# Designing a minibinder for peroxisomal trans-2-enoyl-CoA reductase

The target is peroxisomal trans-2-enoyl-CoA reductase.

Target sequence: MAAGGLRVRSAFRKGLFTDKVAIVTGGGTGIGKAIAQELLYLGCKVMIASRSEEKVRTAAEEMSSLIPTDSPAQVKALQCNIRKEEDVKNLFSTTIGEFGKLDFLVNNAGGQFPSPAAQISLKGWNAVVDTNLNGTFLCCREAYHSWMAENGGVIVNIIADMWKGFPMMSHTGAARAAVDNLTKSLALEWAANGIRINSVAPGSSIYSDTAARNYSATENVFLREVPNIPAKRLGKPEEVCCGFAIILITLFSTGNHLF

Starting binder: MSEAEKNFLEFKSAMLQYDEFYEKHPEYGFPIGSFSPEEVADMYADFLYFNVFSDDLSDEEKEKRINKQLQSEDFQKFLKEVEEKEEERR

Folding the sequences together gives this model.
Amino acid sequence: MAAGGLRVRSAFRKGLFTDKVAIVTGGGTGIGKAIAQELLYLGCKVMIASRSEEKVRTAAEEMSSLIPTDSPAQVKALQCNIRKEEDVKNLFSTTIGEFGKLDFLVNNAGGQFPSPAAQISLKGWNAVVDTNLNGTFLCCREAYHSWMAENGGVIVNIIADMWKGFPMMSHTGAARAAVDNLTKSLALEWAANGIRINSVAPGSSIYSDTAARNYSATENVFLREVPNIPAKRLGKPEEVCCGFAIILITLFSTGNHLF
Amino acid sequence: MSEAEKNFLEFKSAMLQYDEFYEKHPEYGFPIGSFSPEEVADMYADFLYFNVFSDDLSDEEKEKRINKQLQSEDFQKFLKEVEEKEEERR
Repeated sequence: MAAGGLRVRSAFRKGLFTDKVAIVTGGGTGIGKAIAQELLYLGCKVMIASRSEEKVRTAAEEMSSLIPTDSPAQVKALQCNIRKEEDVKNLFSTTIGEFGKLDFLVNNAGGQFPSPAAQISLKGWNAVVDTNLNGTFLCCREAYHSWMAENGGVIVNIIADMWKGFPMMSHTGAARAAVDNLTKSLALEWAANGIRINSVAPGSSIYSDTAARNYSATENVFLREVPNIPAKRLGKPEEVCCGFAIILITLFSTGNHLF
Repeated sequence: MSEAEKNFLEFKSAMLQYDEFYEKHPEYGFPIGSFSPEEVADMYADFLYFNVFSDDLSDEEKEKRINKQLQSEDFQKFLKEVEEKEEERR
């Protein structure tokens, strides 16, 4: 704790998102779990979703046990395969039924595995594209139809750093580059609805490991305030993509990828 | 060899080829040996789920089979090697 931080206790940060409702897909592990935990710290009601019922239920139980008794935050879990339109519709209808609204959507569900491009089966290619691209689209579309078309909201799409290509993961790189373009398209189309939508590209090892550890293992009363500088040009832009920073930056911008 | 053993060897081969590629091409910016054990397990689960197991299986059945293969002796030994590489980078 920095000496300056000892004198300041910001109620904004602890309760910044009181009464807000979020969906976090892929919220049972890794960066998705870290984002869910940060939202809960801020007072948010969070639905986490994953194709693995056991993983997402266990994660919700763990996170719920860590919520202070004086906090209005809540976490619930729902099994959802984002490749299946009926699962996606059920995720949104259940969330709105349980919590009464939808303010934030974090699209983090996806999947990847390494393979030389020449050895990627069509089945494996289609499954990665279907999950990472089509699944993200279905969740965005359902957020729009179920709530945000009339009420606005914030959508954050987690992608990858694939700007120079993604050798040995070409299916993942292609799908996530397409998600980045989708994000820009929807930011333009949905601006009039009050929907702000951004993409975030965490680094594969640094963001996945460091972000999850930093937000789950350390008390951070303050985010480091970093000017909106393009990622990879300063020594610490990757740290800004962690849960709390991702949400704050998204609230102040739309249609831009962050990093 | 069993189907599970074949699946693991295919995944391991792809992971090793990934590492070799980025060792030879550091300009692409992905650090070699930087995947955590959790990340490797997630990728192996994705490999099985997306590439190996039939779409006829329910998601619940796929997850049960994935959990069994993640607990195999061969995979756990590989995961320990990943853990050792991660510790060396710290």

Every structure and outcome here reflects how a predictive model sees the interface, and none comes from an experiment.

## The first two helices and their neighbours

Q: What happens when the binder has methionine in place of Tyr18, aspartate in place of Ile32 and leucine in place of Met43? Tyr18 rests on the target's Pro114, Met168 and Met169, Met43 meets Gln112 and Pro114, and Ile32 has no regular partner.

A: Predicted affinity is about the same, so the starting design remains the running best. Met18 gives up the target's Pro114 while Leu43 adds Met169, perhaps an even trade of nonpolar contact.

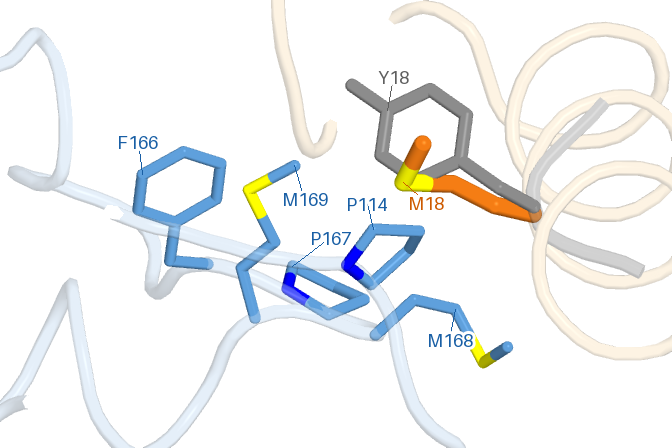
Methionine in place of Tyr18 near target Pro114, Met168 and Met169, with the old side chain gray, the new one orange and target residues blue. In every panel, a dashed line is a polar contact in that particular model; the description keeps to bonds found in a majority of the models.

Q: What about valine in place of Ser36, valine in place of Phe47 and glutamine in place of Glu86? Ser36 is free, Phe47 lies against the target's Phe113, and Glu86 pairs with its Arg213.

A: The calculation strongly disfavors this mutant and cannot place it reliably. Losing an aromatic contact and a salt bridge could matter, but there is no dependable structure to show it.

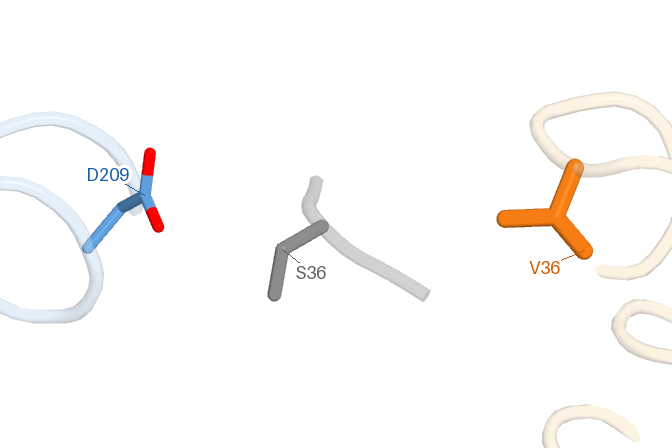
Valine in place of Ser36 near target Asp209, overlaid on the earlier design's pose.

Q: How does leucine in place of Ala14 fare, with histidine in place of Phe47 and glutamate in place of Asp59? Ala14 touches the target's Pro114, Phe47 its Phe113, and Asp59 bonds to Asn81 and Lys84.

A: Computed binding hardly moves. Leu14 reaches the target's Ser115 too, possibly offsetting the faint contacts of His47 and Glu59.

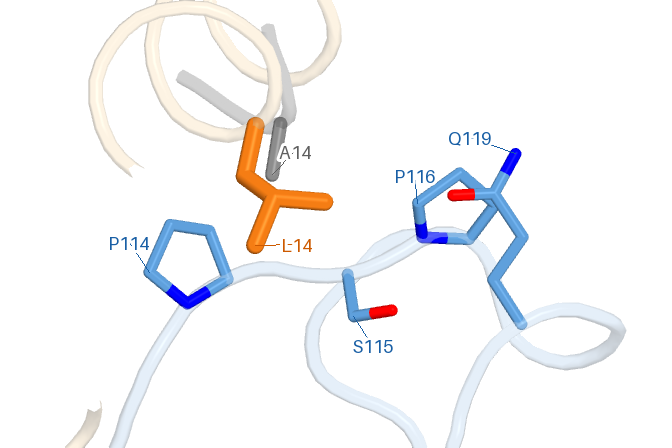
Leucine in place of Ala14, beside target Pro114 and Ser115.

## The loops and acidic side chains

Q: What comes of tryptophan in place of Phe30, isoleucine in place of Asp59 and proline in place of Glu63? Phe30 meets the target's Phe166, Asp59 its Asn81 and Lys84, and Glu63 its Arg51 and Ser52.

A: Predicted affinity is lower. Trp30 moves to the target's Leu234, Ile59 to Gln79, and Pro63 has no partner. Two salt bridges go and only one appears elsewhere, while proline may also strain helix 3.

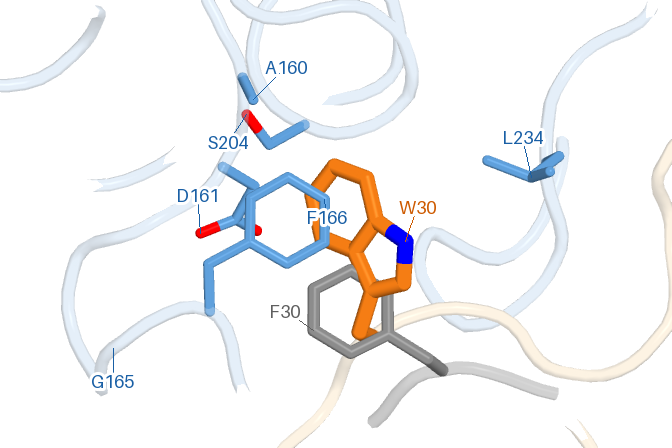
Tryptophan in place of Phe30, with target Phe166 and Leu234.

Q: Does glutamate in place of Gln17 matter, with glutamate in place of Asp42 and lysine in place of Arg90? Gln17 grazes the target's Pro116 and Met168, Asp42 grazes Thr29 and Lys55, and Arg90 sits near the similarly charged Arg213.

A: The mutant ties with the running best in silico. Glu17 settles against the target's Met168, Glu42 hydrogen-bonds to Thr29, and Lys90 stays clear. These contacts seem peripheral.

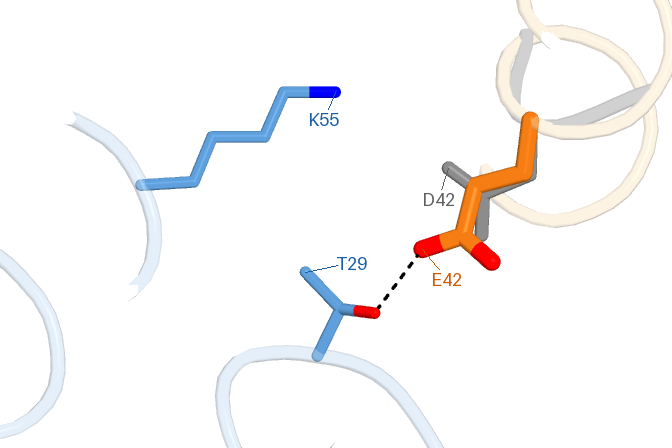
Glutamate in place of Asp42, near target Thr29 and Lys55.

Q: What follows from threonine in place of Ala14, threonine in place of Ser34 and methionine in place of Asp46? Ala14 touches the target's Pro114 and Ser34 is free. Asp46 touches Gly111, forms a salt bridge with Arg51 and hydrogen-bonds to the Gln112 backbone.

A: Computed binding goes down sharply. Met46 lies along the target's Gly111 to Phe113 but makes neither polar bond. The binder shifts and its Tyr49 loses both partners, suggesting that Asp46 helps position helix 2.

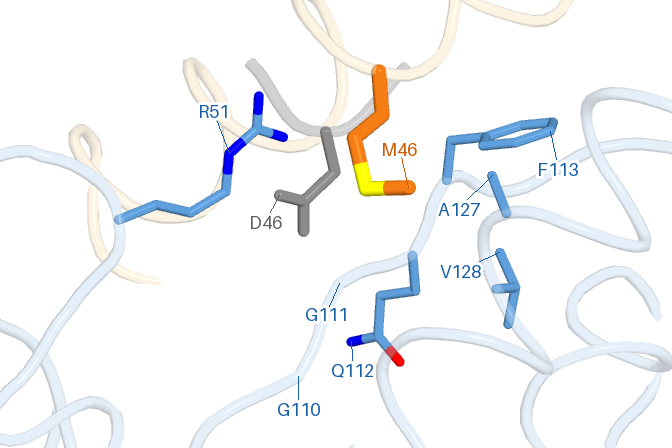
Methionine in place of Asp46, among target Arg51, Gly111, Gln112 and Phe113.

## The aromatic side chains

Q: What about tryptophan in place of Phe21, arginine in place of Tyr22 and methionine in place of Phe35? Phe21 covers the target's Pro167 and Met168, Tyr22 hydrogen-bonds to the Pro167 backbone, and Phe35 brushes Met169.

A: Predicted affinity is essentially unchanged, although the binder moves. Trp21 keeps the target's Pro167, while Arg22 and Met35 disengage. This edge appears forgiving.

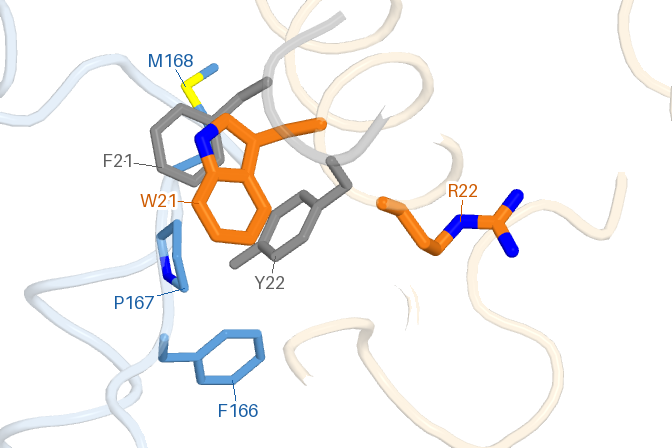
Tryptophan in place of Phe21 and arginine in place of Tyr22, near target Pro167 and Met168.

Q: How does glycine in place of Phe21 do, with tyrosine in place of Phe50 and lysine in place of Arg90? Phe21 covers the target's Pro167 and Met168, and Arg90 is near Arg213. Phe50 sits against Gly111, Ala127 and Thr131, its backbone bonded to Lys123.

A: This mutant underperforms in silico. Tyr50 hydrogen-bonds to the target's Arg51 and Thr131 but loses Gly111 and Lys123, and Gly21 makes no contact. The new bonds may not repay the lost packing, and glycine may loosen helix 1.

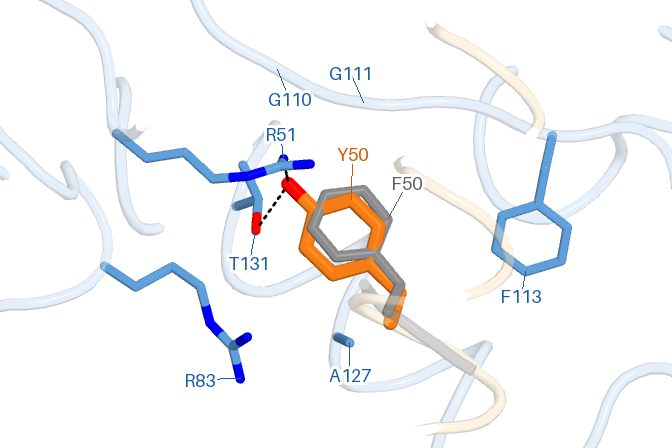
Tyrosine in place of Phe50, with target Arg51, Ala127 and Thr131.

Q: And leucine in place of Gln17, tryptophan in place of Tyr18 and aspartate in place of Glu63? Gln17 skims the target's Pro116 and Met168, Tyr18 covers Pro114, Met168 and Met169, and Glu63 meets Arg51 and Ser52.

A: The calculation has no clear preference. Leu17 leans on the target's Pro116, and Trp18 trades Pro114 for Phe166. The binder's Asp46 loses its salt bridge to the target's Arg51, but Asp63 retains one, which may compensate.

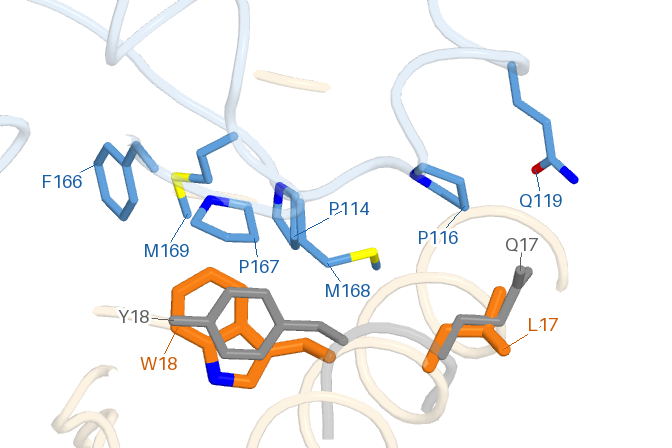
Tryptophan in place of Tyr18 and leucine in place of Gln17, near target Pro116, Phe166 and Met168.

## The end of helix 2 and the Pro114 loop

Q: What happens with isoleucine in place of Glu39, serine in place of Asn51 and isoleucine in place of Val52? Asn51 touches the target's Phe113 and hydrogen-bonds to Ser121, while Glu39 and Val52 just reach Asp209 and Lys123, respectively.

A: Computed binding holds level. Ser51 keeps the target's Phe113 without the hydrogen bond, so that bond alone seems to count for little. Both isoleucines remain marginal.

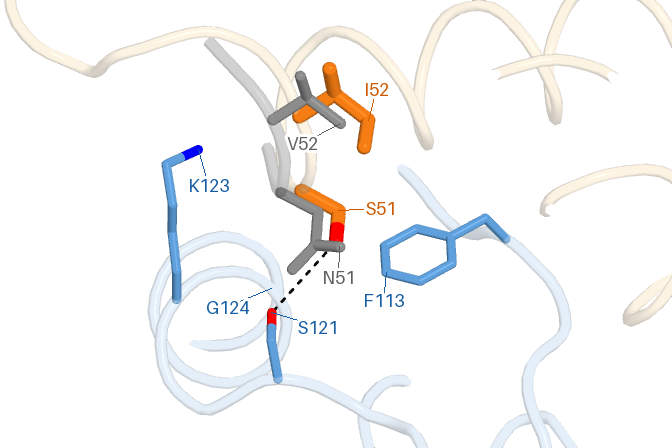
Serine in place of Asn51 and isoleucine in place of Val52, near target Phe113, Ser121 and Lys123.

Q: What about asparagine in place of Ala14, methionine in place of Tyr18 and aspartate in place of Asn51? Ala14 touches the target's Pro114, Tyr18 its Pro114, Met168 and Met169, and Asn51 its Phe113 and Ser121.

A: Predicted affinity is higher, and this mutant becomes the running best with all three changes. The old contacts survive, while Asn14 hydrogen-bonds to the backbone of the target's Pro114 and Asp51 to that of Gly124. Satisfying these loop and helix backbone groups plausibly helps, though no change is tested alone.

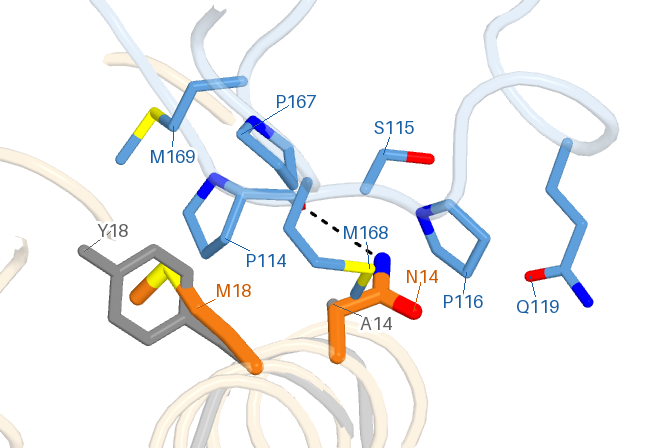
Methionine in place of Tyr18 and asparagine in place of Ala14, around target Pro114, Ser115 and Met168.

Q: What comes of threonine in place of Asp46, tyrosine in place of Phe50 and asparagine in place of Asp51? Asp46 bonds to the target's Arg51 and Gln112, Phe50 contacts Gly111, Phe113, Ala127 and Thr131, and Asp51 bonds to Ser121 and Gly124.

A: The mutant badly underperforms the running best in silico. Thr46 makes neither polar bond, and Asn51 lets go of the target's Gly124. Tyr50 adds Val128 and a hydrogen bond to Thr131, apparently too little to make up for those losses.

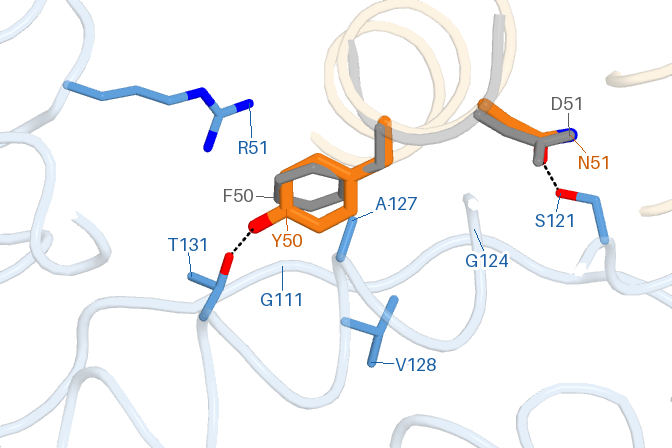
Tyrosine in place of Phe50 and asparagine in place of Asp51, with target Ser121, Gly124 and Thr131.

Q: How does leucine in place of Asn14 fare, with leucine in place of Glu39 and glutamine in place of Phe50? Asn14 bonds to the backbone of the target's Pro114, Glu39 is now free, and Phe50 fills the patch around Ala127.

A: Computed binding goes down, and the binder repositions. Leu14 cannot make the hydrogen bond, and Gln50 loses the target's Thr131. A polar amide probably suits this largely nonpolar patch less well than a phenyl ring.

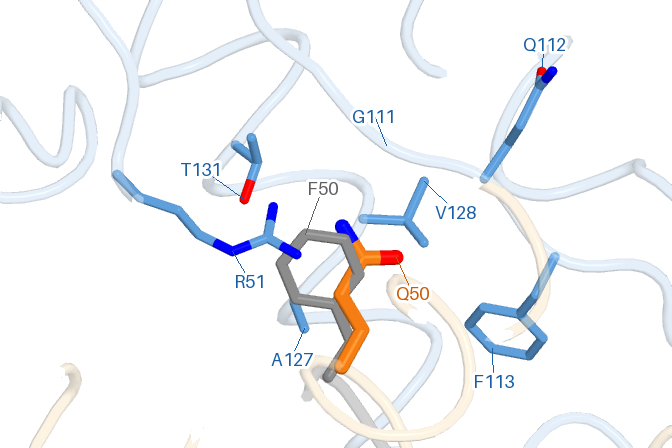
Glutamine in place of Phe50, near target Phe113, Ala127 and Thr131.

## Around the target's Gln112 and Arg51

Q: What about glutamate in place of Met43, arginine in place of Tyr49 and serine in place of Glu63? Met43 meets the target's Gln112 and Pro114, Tyr49 its Arg51 and Asn81, and Glu63 its Arg51 and Ser52.

A: Predicted affinity stays much the same. Glu43 gains a hydrogen bond to the target's Gln112, but Arg49 brings positive charge near Arg51 and Ser63 drops the salt bridge. The contacts do not fully explain the tie.

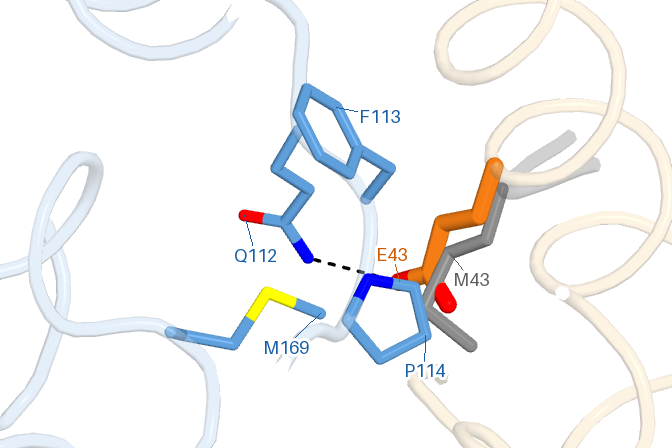
Glutamate in place of Met43, beside target Gln112 and Pro114.

Q: What follows from leucine in place of Glu39, leucine in place of Met43 and glutamine in place of Tyr49? Glu39 is free, Met43 meets the target's Gln112 and Pro114, and Tyr49 leans on Arg51 and bonds to Asn81.

A: The calculation favors this mutant, and all three changes enter the running best. Leu43 adds the target's Met169, Gln49 hydrogen-bonds to Arg51, and Leu39 stays free. The binder's Asp55 gains a salt bridge to the target's Lys123, while the binder's Glu63 loses its own. Leu43 appeared earlier in a tie, so the gain may depend on the combination.

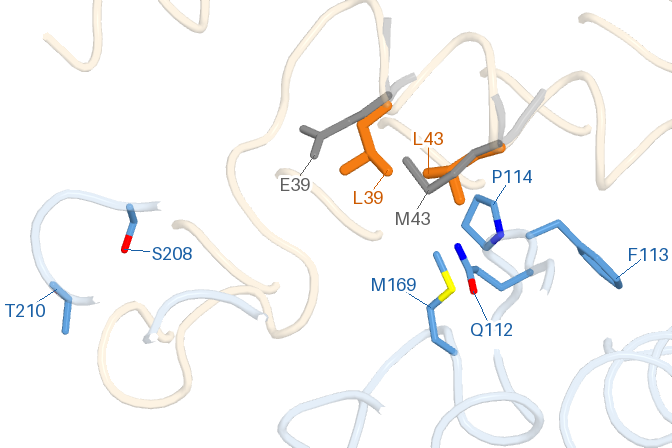
Leucine in place of both Met43 and Glu39, with target Gln112, Pro114 and Met169.

Q: And leucine in place of Phe11, isoleucine in place of Leu43 and tryptophan in place of Asp51? Phe11 rests on the target's Pro114, Leu43 on Gln112, Pro114 and Met169, and Asp51 bonds to Ser121 and Gly124.

A: Predicted affinity is much lower. Leu11 keeps the target's Pro114, but Ile43 loses Gln112 and Met169. Trp51 spreads over Gln119 to Ser121 without the aspartate's hydrogen bonds, and the binder's Asp55 loses its salt bridge. Bulk seems a poor substitute for this polar network.

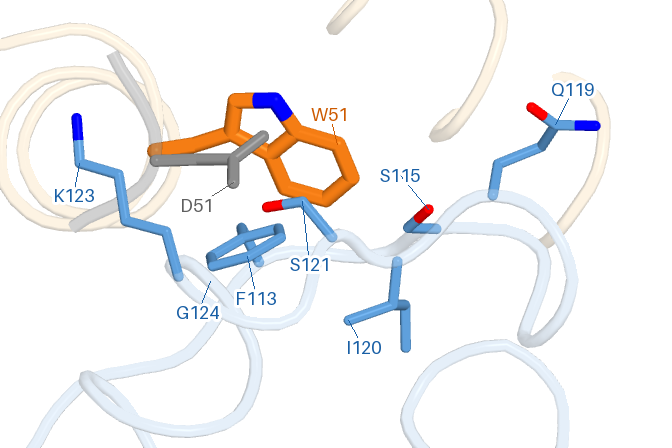
Tryptophan in place of Asp51, near target Phe113, Gln119, Ile120 and Ser121.

Q: What happens with tryptophan in place of Phe11, tyrosine in place of Asn14 and isoleucine in place of Phe50? Phe11 and Asn14 both engage the target's Pro114, and Phe50 covers the patch around Ala127.

A: Computed binding goes down steeply. Trp11 only grazes the target's Pro114, Tyr14 lacks the backbone bond, and Ile50 swaps Thr131 for Val128. The binder shifts, perhaps pushed by the two larger rings, and its Asp51 loses the bond to the target's Gly124.

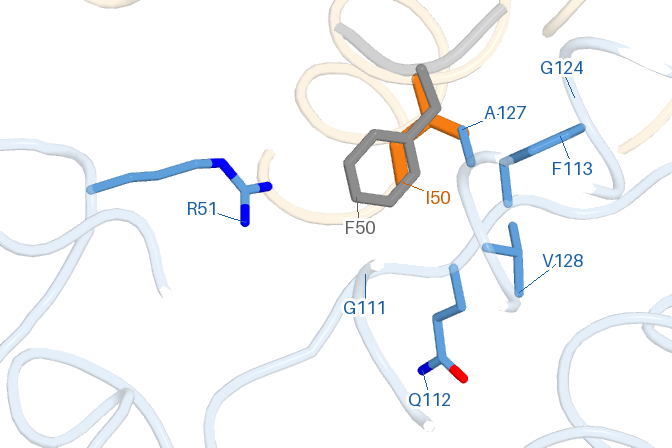
Isoleucine in place of Phe50, with target Phe113, Ala127 and Val128.

## What the target wants

The best design overall carries Asn14, Met18, Leu39, Leu43, Gln49 and Asp51, and far outperforms the start in silico, with a confidently predicted interface.

Final binder: MSEAEKNFLEFKSNMLQMDEFYEKHPEYGFPIGSFSPELVADLYADFLQFDVFSDDLSDEEKEKRINKQLQSEDFQKFLKEVEEKEEERR

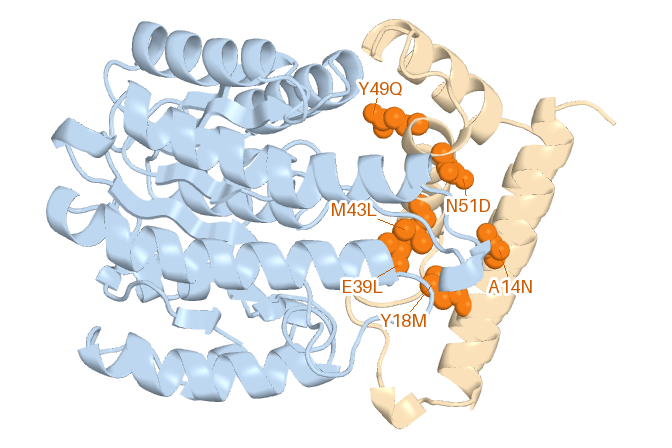
The final complex, with the target pale blue, the binder pale orange and the changed side chains as orange spheres.

The predictions favor a nonpolar cover for the target's Pro114, Met168 and Met169, supplied by the binder's Phe11, Met15, Met18 and Leu43. They also favor phenylalanine at binder position 50, against the target's Gly111, Phe113, Ala127 and Thr131.

Short polar side chains appear to secure this packing. The binder's Asn14 bonds to the target's Pro114 backbone, Asp46 to Arg51 and the Gln112 backbone, and Asp51 to Ser121 and the Gly124 backbone. The binder's Gln49 adds another bond to the target's Arg51.

Every mutant that replaces the binder's Asp46 or Phe50 is disfavored, as are those with large rings at positions 14 or 51, although other changes always accompany these. Binder positions 17, 22, 42 and 90 look more tolerant.